# Side-chain replacements in a minibinder against a DUF1877 family protein

The binder covered a surface made largely of loops on a DUF1877 family protein from Pseudomonadota, where aromatic side chains lay among charged residues and accessible backbone groups. All structures and outcomes here were computed, and real binding may differ.

Target sequence: MINFNLQSYDENMYGLVFEFATPPFKDNVWNMTSKYLTEGAFCFIEGIIYNNVPKYQNFGHWGKTEIDKEQWSLIKSALLILKSKVDHAKNLRELKPDLFDFKFISDDYLQEMAKKFSKSQPPFSQMISDFITWADENIQKYGSIYILGI

Starting binder, 64 residues: SAEDEVRALVEEYQGGADLEDVLERLAPVYDRVADDYDAMRGVMIQLKKDPELKSAFVDAMQAR

Structure prediction before any mutation:
Amino acid sequence: MINFNLQSYDENMYGLVFEFATPPFKDNVWNMTSKYLTEGAFCFIEGIIYNNVPKYQNFGHWGKTEIDKEQWSLIKSALLILKSKVDHAKNLRELKPDLFDFKFISDDYLQEMAKKFSKSQPPFSQMISDFITWADENIQKYGSIYILGI
Amino acid sequence: SAEDEVRALVEEYQGGADLEDVLERLAPVYDRVADDYDAMRGVMIQLKKDPELKSAFVDAMQAR
Repeated sequence: MINFNLQSYDENMYGLVFEFATPPFKDNVWNMTSKYLTEGAFCFIEGIIYNNVPKYQNFGHWGKTEIDKEQWSLIKSALLILKSKVDHAKNLRELKPDLFDFKFISDDYLQEMAKKFSKSQPPFSQMISDFITWADENIQKYGSIYILGI
Repeated sequence: SAEDEVRALVEEYQGGADLEDVLERLAPVYDRVADDYDAMRGVMIQLKKDPELKSAFVDAMQAR
């Protein structure tokens, strides 16, 4: 099952993860304030960031992108709509219009989610909430956040 | 494979190869596999072995 946990740094965490960091961001290394999502988890919300942040469309999946307060407001609105759809969906097919045209969401992750949808739905919904909570707090405090790709 | 080519380039960099020369050689490998997600994952796994090189490569790609 896909791991949807928004995690703090763990020195044993290895592999392809997305990191969410606060300014000042200087060294492109793991830090104590960062949060992390697995590739398989983030891909289900990444399209919302891609569509609302033009800079993210330029190598953001792999690189570094700063999200300011204005961009975050647009992302948050879309995430809340997605969360509502997730909470009311009976299966992955009901989310197809929101998920399926994004180039970085692989068929393997879609099939894994579809196979275990009822077990995946609550943690997917919780991930959206946890990401919003983290981003709201840190954009309010620091003015922006960073997304570091895999 | 693209992953094997990148592994070799990372090893060359760690052995003292010039950063600009390595970045110039990484670019065509990326361009060849940019639309192949599994191949790109393999490339990034190898680059991650040298965070400084990965950071330089990312900066170069985002500046294009």

The binder's third helix lay against target Leu16, Glu39 and Trp62, while its second and fourth helices also reached target Phe59. Each variant was built on, and compared with, the best design so far, termed the incumbent.

## 1. Y37K and V58E

Swapped into the starting design, Y37K and V58E impaired predicted binding. Binder Tyr37, in helix 3, had hydrogen-bonded to target Glu39 and His61 and rested against His61, Trp62 and Phe104. Binder Val58, in helix 4, had touched target Phe59 and Gly63. The variant could not be placed reliably, so its contacts were uncertain. Charges may have suited these partly nonpolar sites poorly, but neither replacement could be blamed individually.

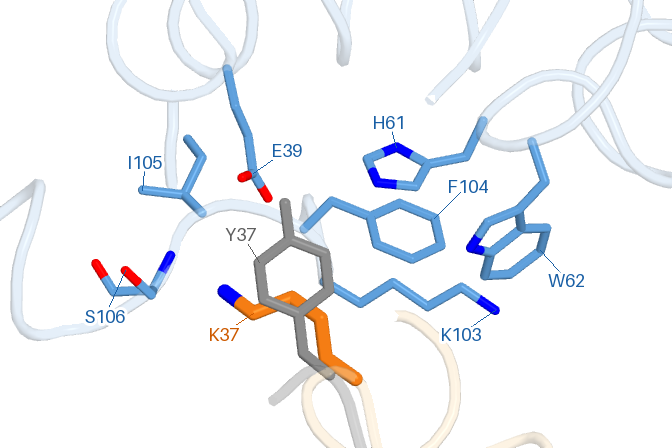
Y37K near target Glu39, His61, Trp62 and Phe104, with the old side chain gray, the new one orange and target residues blue. These views use one predicted model apiece and draw its polar contacts as dashes; the text goes by what most predictions agree on, which may be fewer bonds.

## 2. M40I

Predicted engagement of the target by the M40I variant was essentially unchanged. Isoleucine, like methionine, lay against target Trp62 from helix 3, suggesting that either hydrophobic side chain covered the ring adequately. Binder Lys54 and Val58 also gained contact with Trp62, without evident benefit. Met40 was retained.

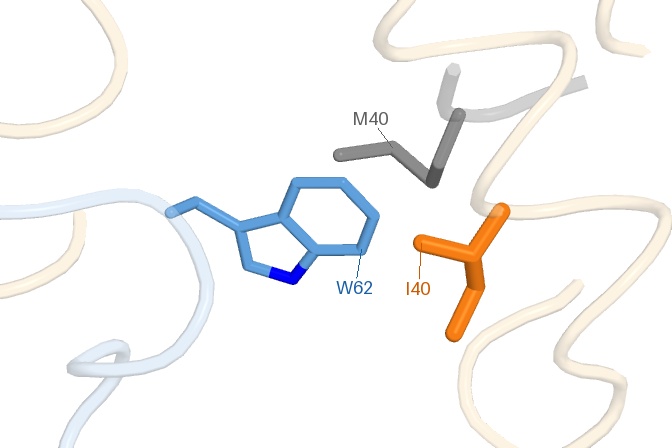
M40I beside target Trp62.

## 3. M61F

With M61F in the binder, predicted binding held steady. Binder Met61, in helix 4, had packed against target Phe59, whereas phenylalanine only grazed it. The added ring apparently found no useful stacking, and Met61 stayed.

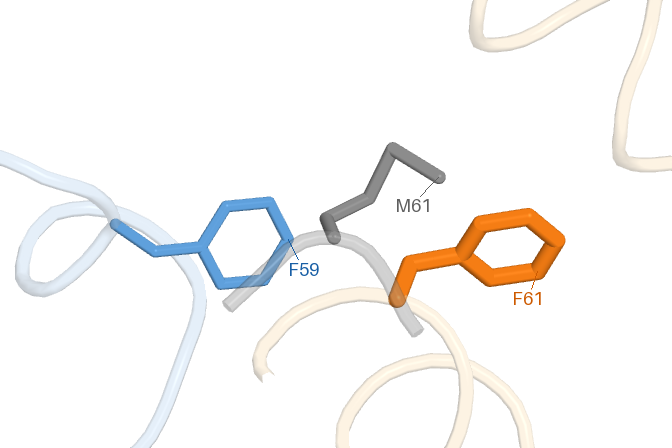
M61F beside target Phe59.

## 4. A8D and I45Y

Compared with the incumbent, A8D and I45Y together were predicted to enhance affinity. Binder position 8, in helix 1, made no consistent target contact with either residue. Tyr45, in helix 3, leaned on target Leu16 as isoleucine had, while binder Val58 lost contact with target Phe59. The contacts did not explain the gain, and neither replacement was tested alone. Both were carried forward.

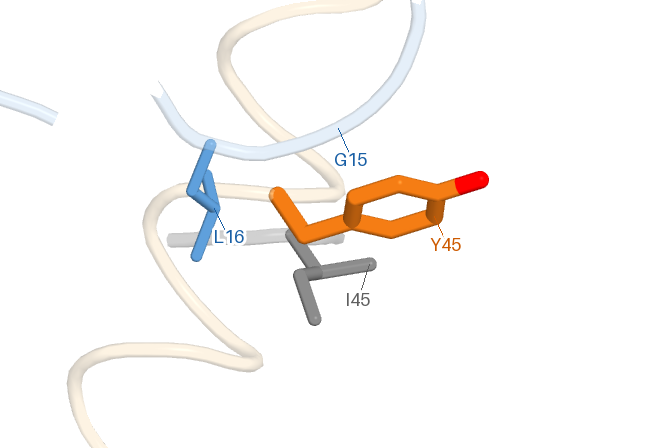
I45Y beside target Gly15 and Leu16.

## 5. M44W

Introducing M44W into the incumbent severely impaired modelled binding. Binder Met44, in helix 3, had fitted against target Trp62 and Ile150; tryptophan met Phe59 and Trp62 but lost Ile150. Binder Tyr37 also left target Trp62, and binder Gln62 lost its hydrogen bond to the target Lys64 backbone. The rigid indole probably crowded a space suited to a slender, flexible chain, and it was rejected.

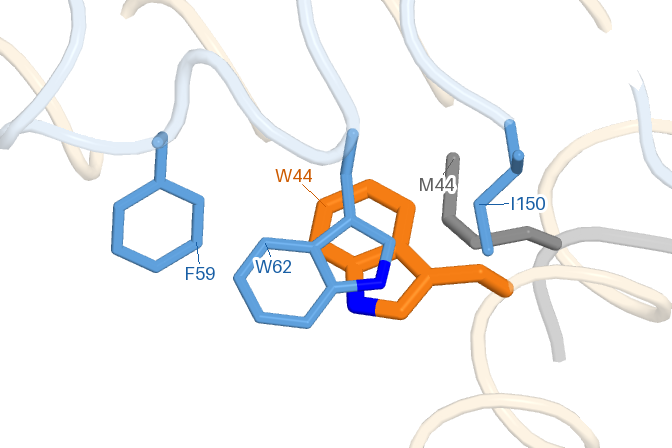
M44W among target Phe59, Trp62 and Ile150.

## 6. R41K

Computed engagement by the R41K variant remained about the same. In helix 3, lysine preserved arginine's salt bridge to target Glu39 and its packing against Leu16 and Glu39, and added contact with Trp62. Either long, positively charged side chain seemed sufficient. Arg41 was kept.

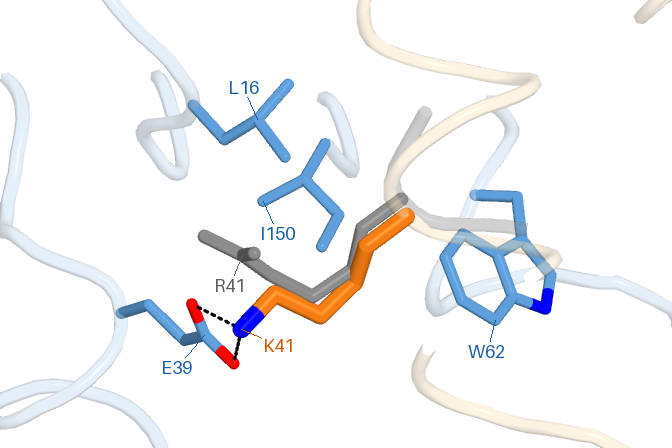
R41K with target Leu16, Glu39 and Trp62.

## 7. Y37H

The predicted verdict on Y37H was improved binding. Histidine gave up tyrosine's contacts with target Glu39, His61 and Trp62, but stayed against Phe104, packed against Lys103 and hydrogen-bonded to the Lys103 backbone. The smaller side chain may have fitted this loop more comfortably. This variant became the incumbent.

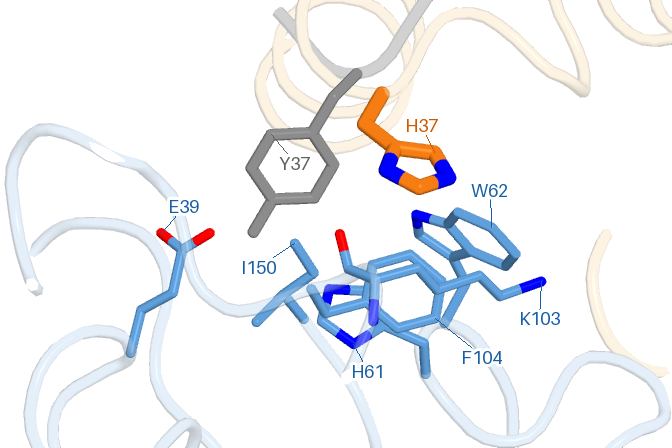
Y37H among target Glu39, His61, Trp62, Lys103 and Phe104.

## 8. H37L

Relative to the incumbent, H37L was predicted to preserve affinity. Leucine kept the contact with target Phe104 but lost both the packing and the hydrogen bond at Lys103. That bond therefore appeared dispensable, and a medium-sized side chain against Phe104 was the likelier common advantage. His37 remained.

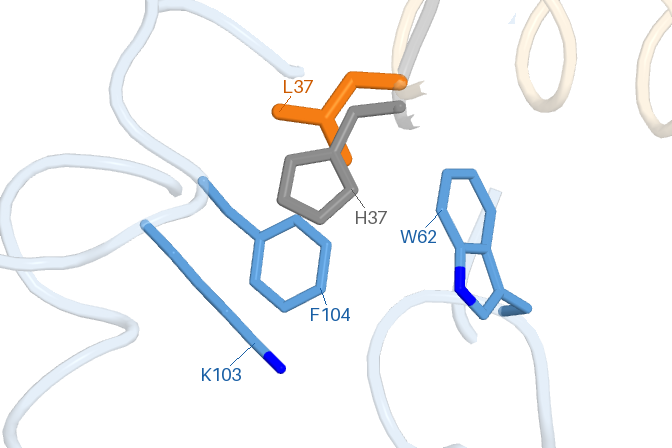
H37L near target Lys103 and Phe104.

## 9. F57Y

Placed in the incumbent, F57Y boosted predicted binding. Binder Phe57, in helix 4, had only brushed target Phe59, whereas tyrosine packed against it. Binder Tyr30 also gained contact with target Trp62. Fuller coverage of these aromatic residues plausibly explained the gain, although no target hydrogen bond to the new hydroxyl appeared. Tyr57 was carried forward.

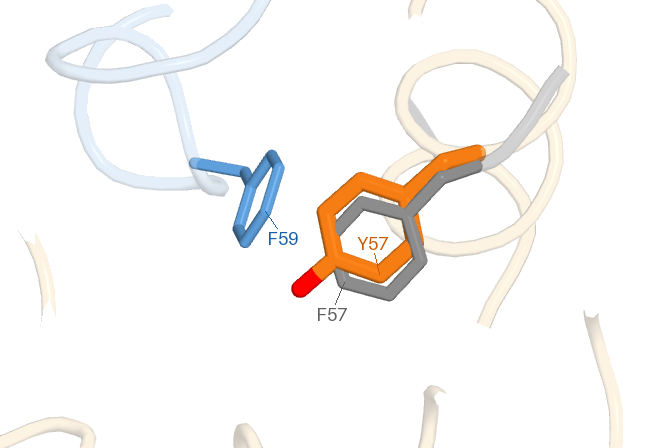
F57Y beside target Phe59.

## 10. Y57W

Modelled engagement by the Y57W variant persisted at a similar level. Tryptophan also lay against target Phe59, and binder Ser55 picked up contact with target Asn28. Reaching Phe59 apparently mattered more than having tyrosine's hydroxyl. Tyr57 was retained.

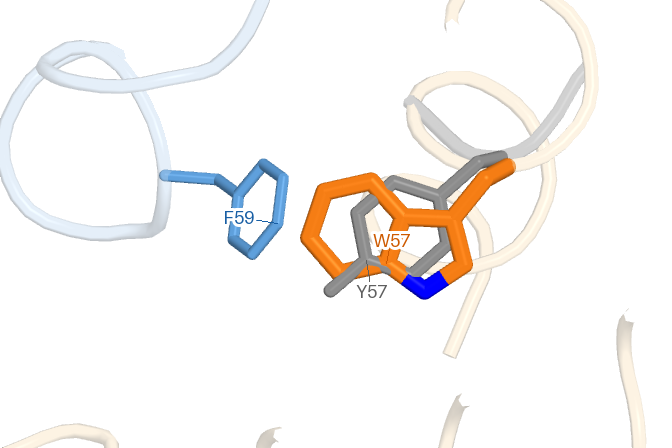
Y57W beside target Phe59.

## 11. Y30W

With Y30W, predicted binding worsened markedly. Tryptophan, in helix 2, touched target Phe59 and Trp62 just as tyrosine had, but binder Tyr57 lost its contact with Phe59. The larger ring may have displaced that neighbor, so unchanged partners at the replaced position concealed a poorer overall fit. Tyr30 stayed.

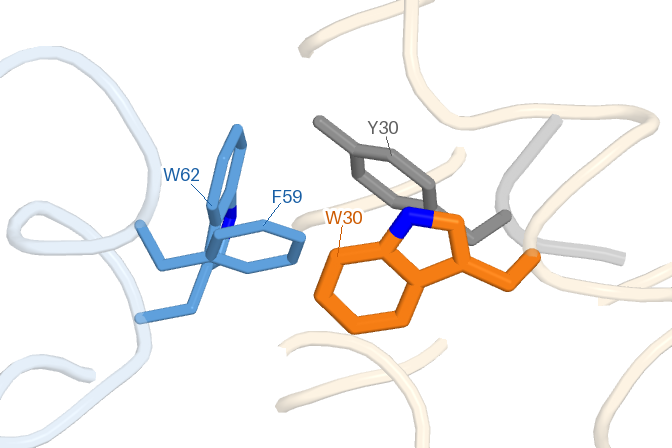
Y30W against target Phe59 and Trp62.

## 12. R41P

Against the incumbent, R41P was predicted to reduce affinity sharply. Proline lost the salt bridge to target Glu39 and scarcely reached Leu16, while binder Tyr30 separated from target Trp62. Lacking a backbone amide hydrogen, proline may also have distorted helix 3. The variant was discarded.

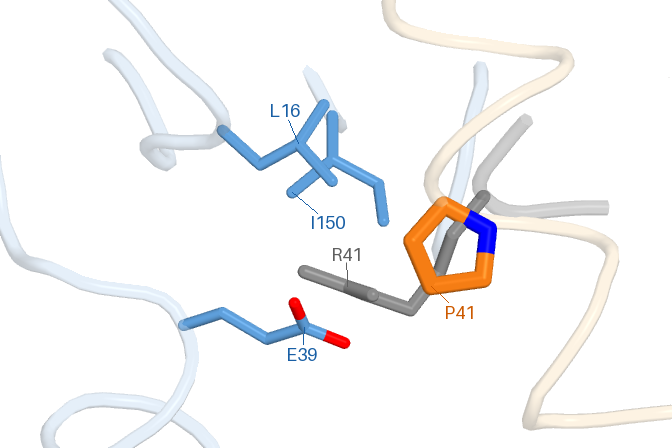
R41P near target Leu16 and Glu39.

## 13. K48Y and V58L

Swapped in together, K48Y and V58L greatly impaired computed binding. Binder Lys48, in helix 3, had hydrogen-bonded to the backbone of target Gly15; tyrosine instead rested on target Trp30. Leu58 kept valine's contact with target Gly63 and added Phe59, while binder His37 stopped packing against target Lys103. Either the lost hydrogen bond or crowding near Gly63 could have been responsible. Neither replacement was adopted.

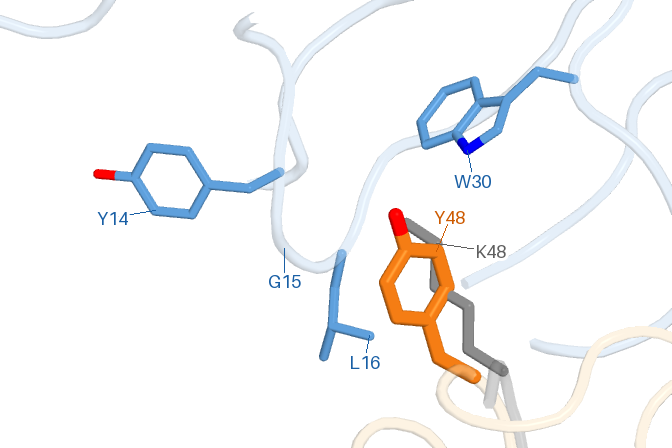
K48Y near target Gly15, Leu16 and Trp30.

## 14. Q62A

Predicted engagement by the Q62A variant waned substantially. Binder Gln62, in helix 4, had hydrogen-bonded to the backbones of target Asn58 and Lys64 and packed against Phe59 and Gly63. Alanine retained only the bond from its own backbone to Asn58. The glutamine side chain thus appeared to anchor this loop, and it was kept.

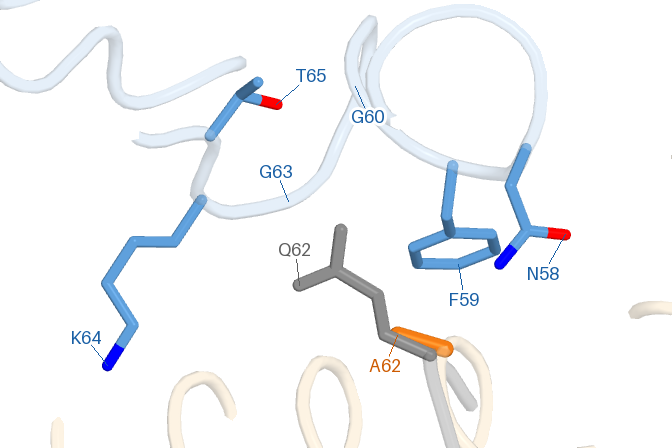
Q62A near target Asn58, Phe59, Gly63 and Lys64.

## 15. M40V

For M40V, the computed verdict was weaker binding. Valine still touched target Trp62, and binder Met44 regained contact with target Phe59, so the contacts alone did not explain the decline. Because isoleucine had been tolerated, valine's smaller size was a likelier cause than its branching. Met40 remained.

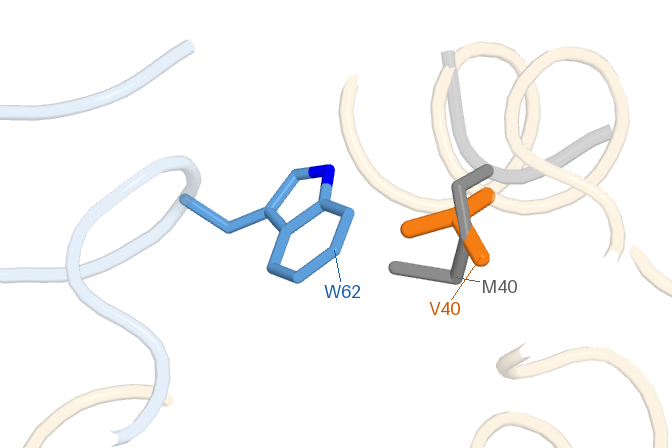
M40V beside target Trp62.

## 16. R41E

Compared with the incumbent, R41E was predicted to lower affinity. Glutamate maintained contact with target Leu16 but placed a negative charge near Glu39, where the salt bridge had been. Together with the lysine and proline variants, this suggested a preference for positive charge. Arg41 was retained.

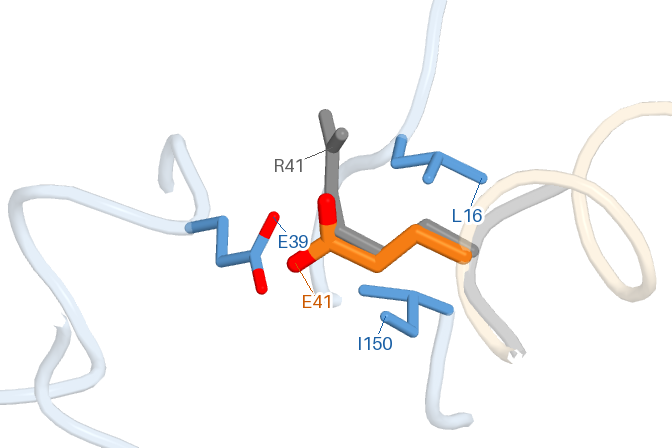
R41E near target Leu16 and Glu39.

## The final design

The best design came from variant 9 and combined A8D, Y37H, I45Y and F57Y. It was predicted to bind far better than the starting design, with a confidently modelled interface.

Final sequence: SAEDEVRDLVEEYQGGADLEDVLERLAPVYDRVADDHDAMRGVMYQLKKDPELKSAYVDAMQAR

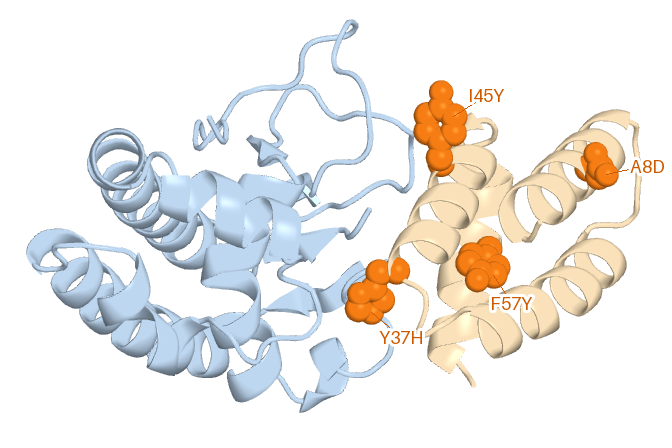
The final complex, with the target pale blue, the binder pale orange and side chains that differ from the start shown as orange spheres.

## What the predictions favored

The predictions favored closely fitted coverage of target Phe59 and Trp62. This came from binder Tyr30, tyrosine or tryptophan at position 57, methionine or isoleucine at 40, and Met44, which also reached target Ile150. Histidine or leucine at binder position 37 suited target Phe104.

Polar anchors surrounded this patch. Binder position 41 favored arginine or lysine opposite target Glu39, and binder Gln62 gripped the target backbone at Asn58 and Lys64. Binder Lys48 and Lys54 bonded to the backbones of target Gly15 and Ile150, respectively, although their separate contributions were not established.

The predictions disfavored tryptophan at binder positions 30 and 44, valine at 40, proline or glutamate at 41, and alanine at 62. The pairs Y37K with V58E and K48Y with V58L were also unfavorable, without showing which member was responsible.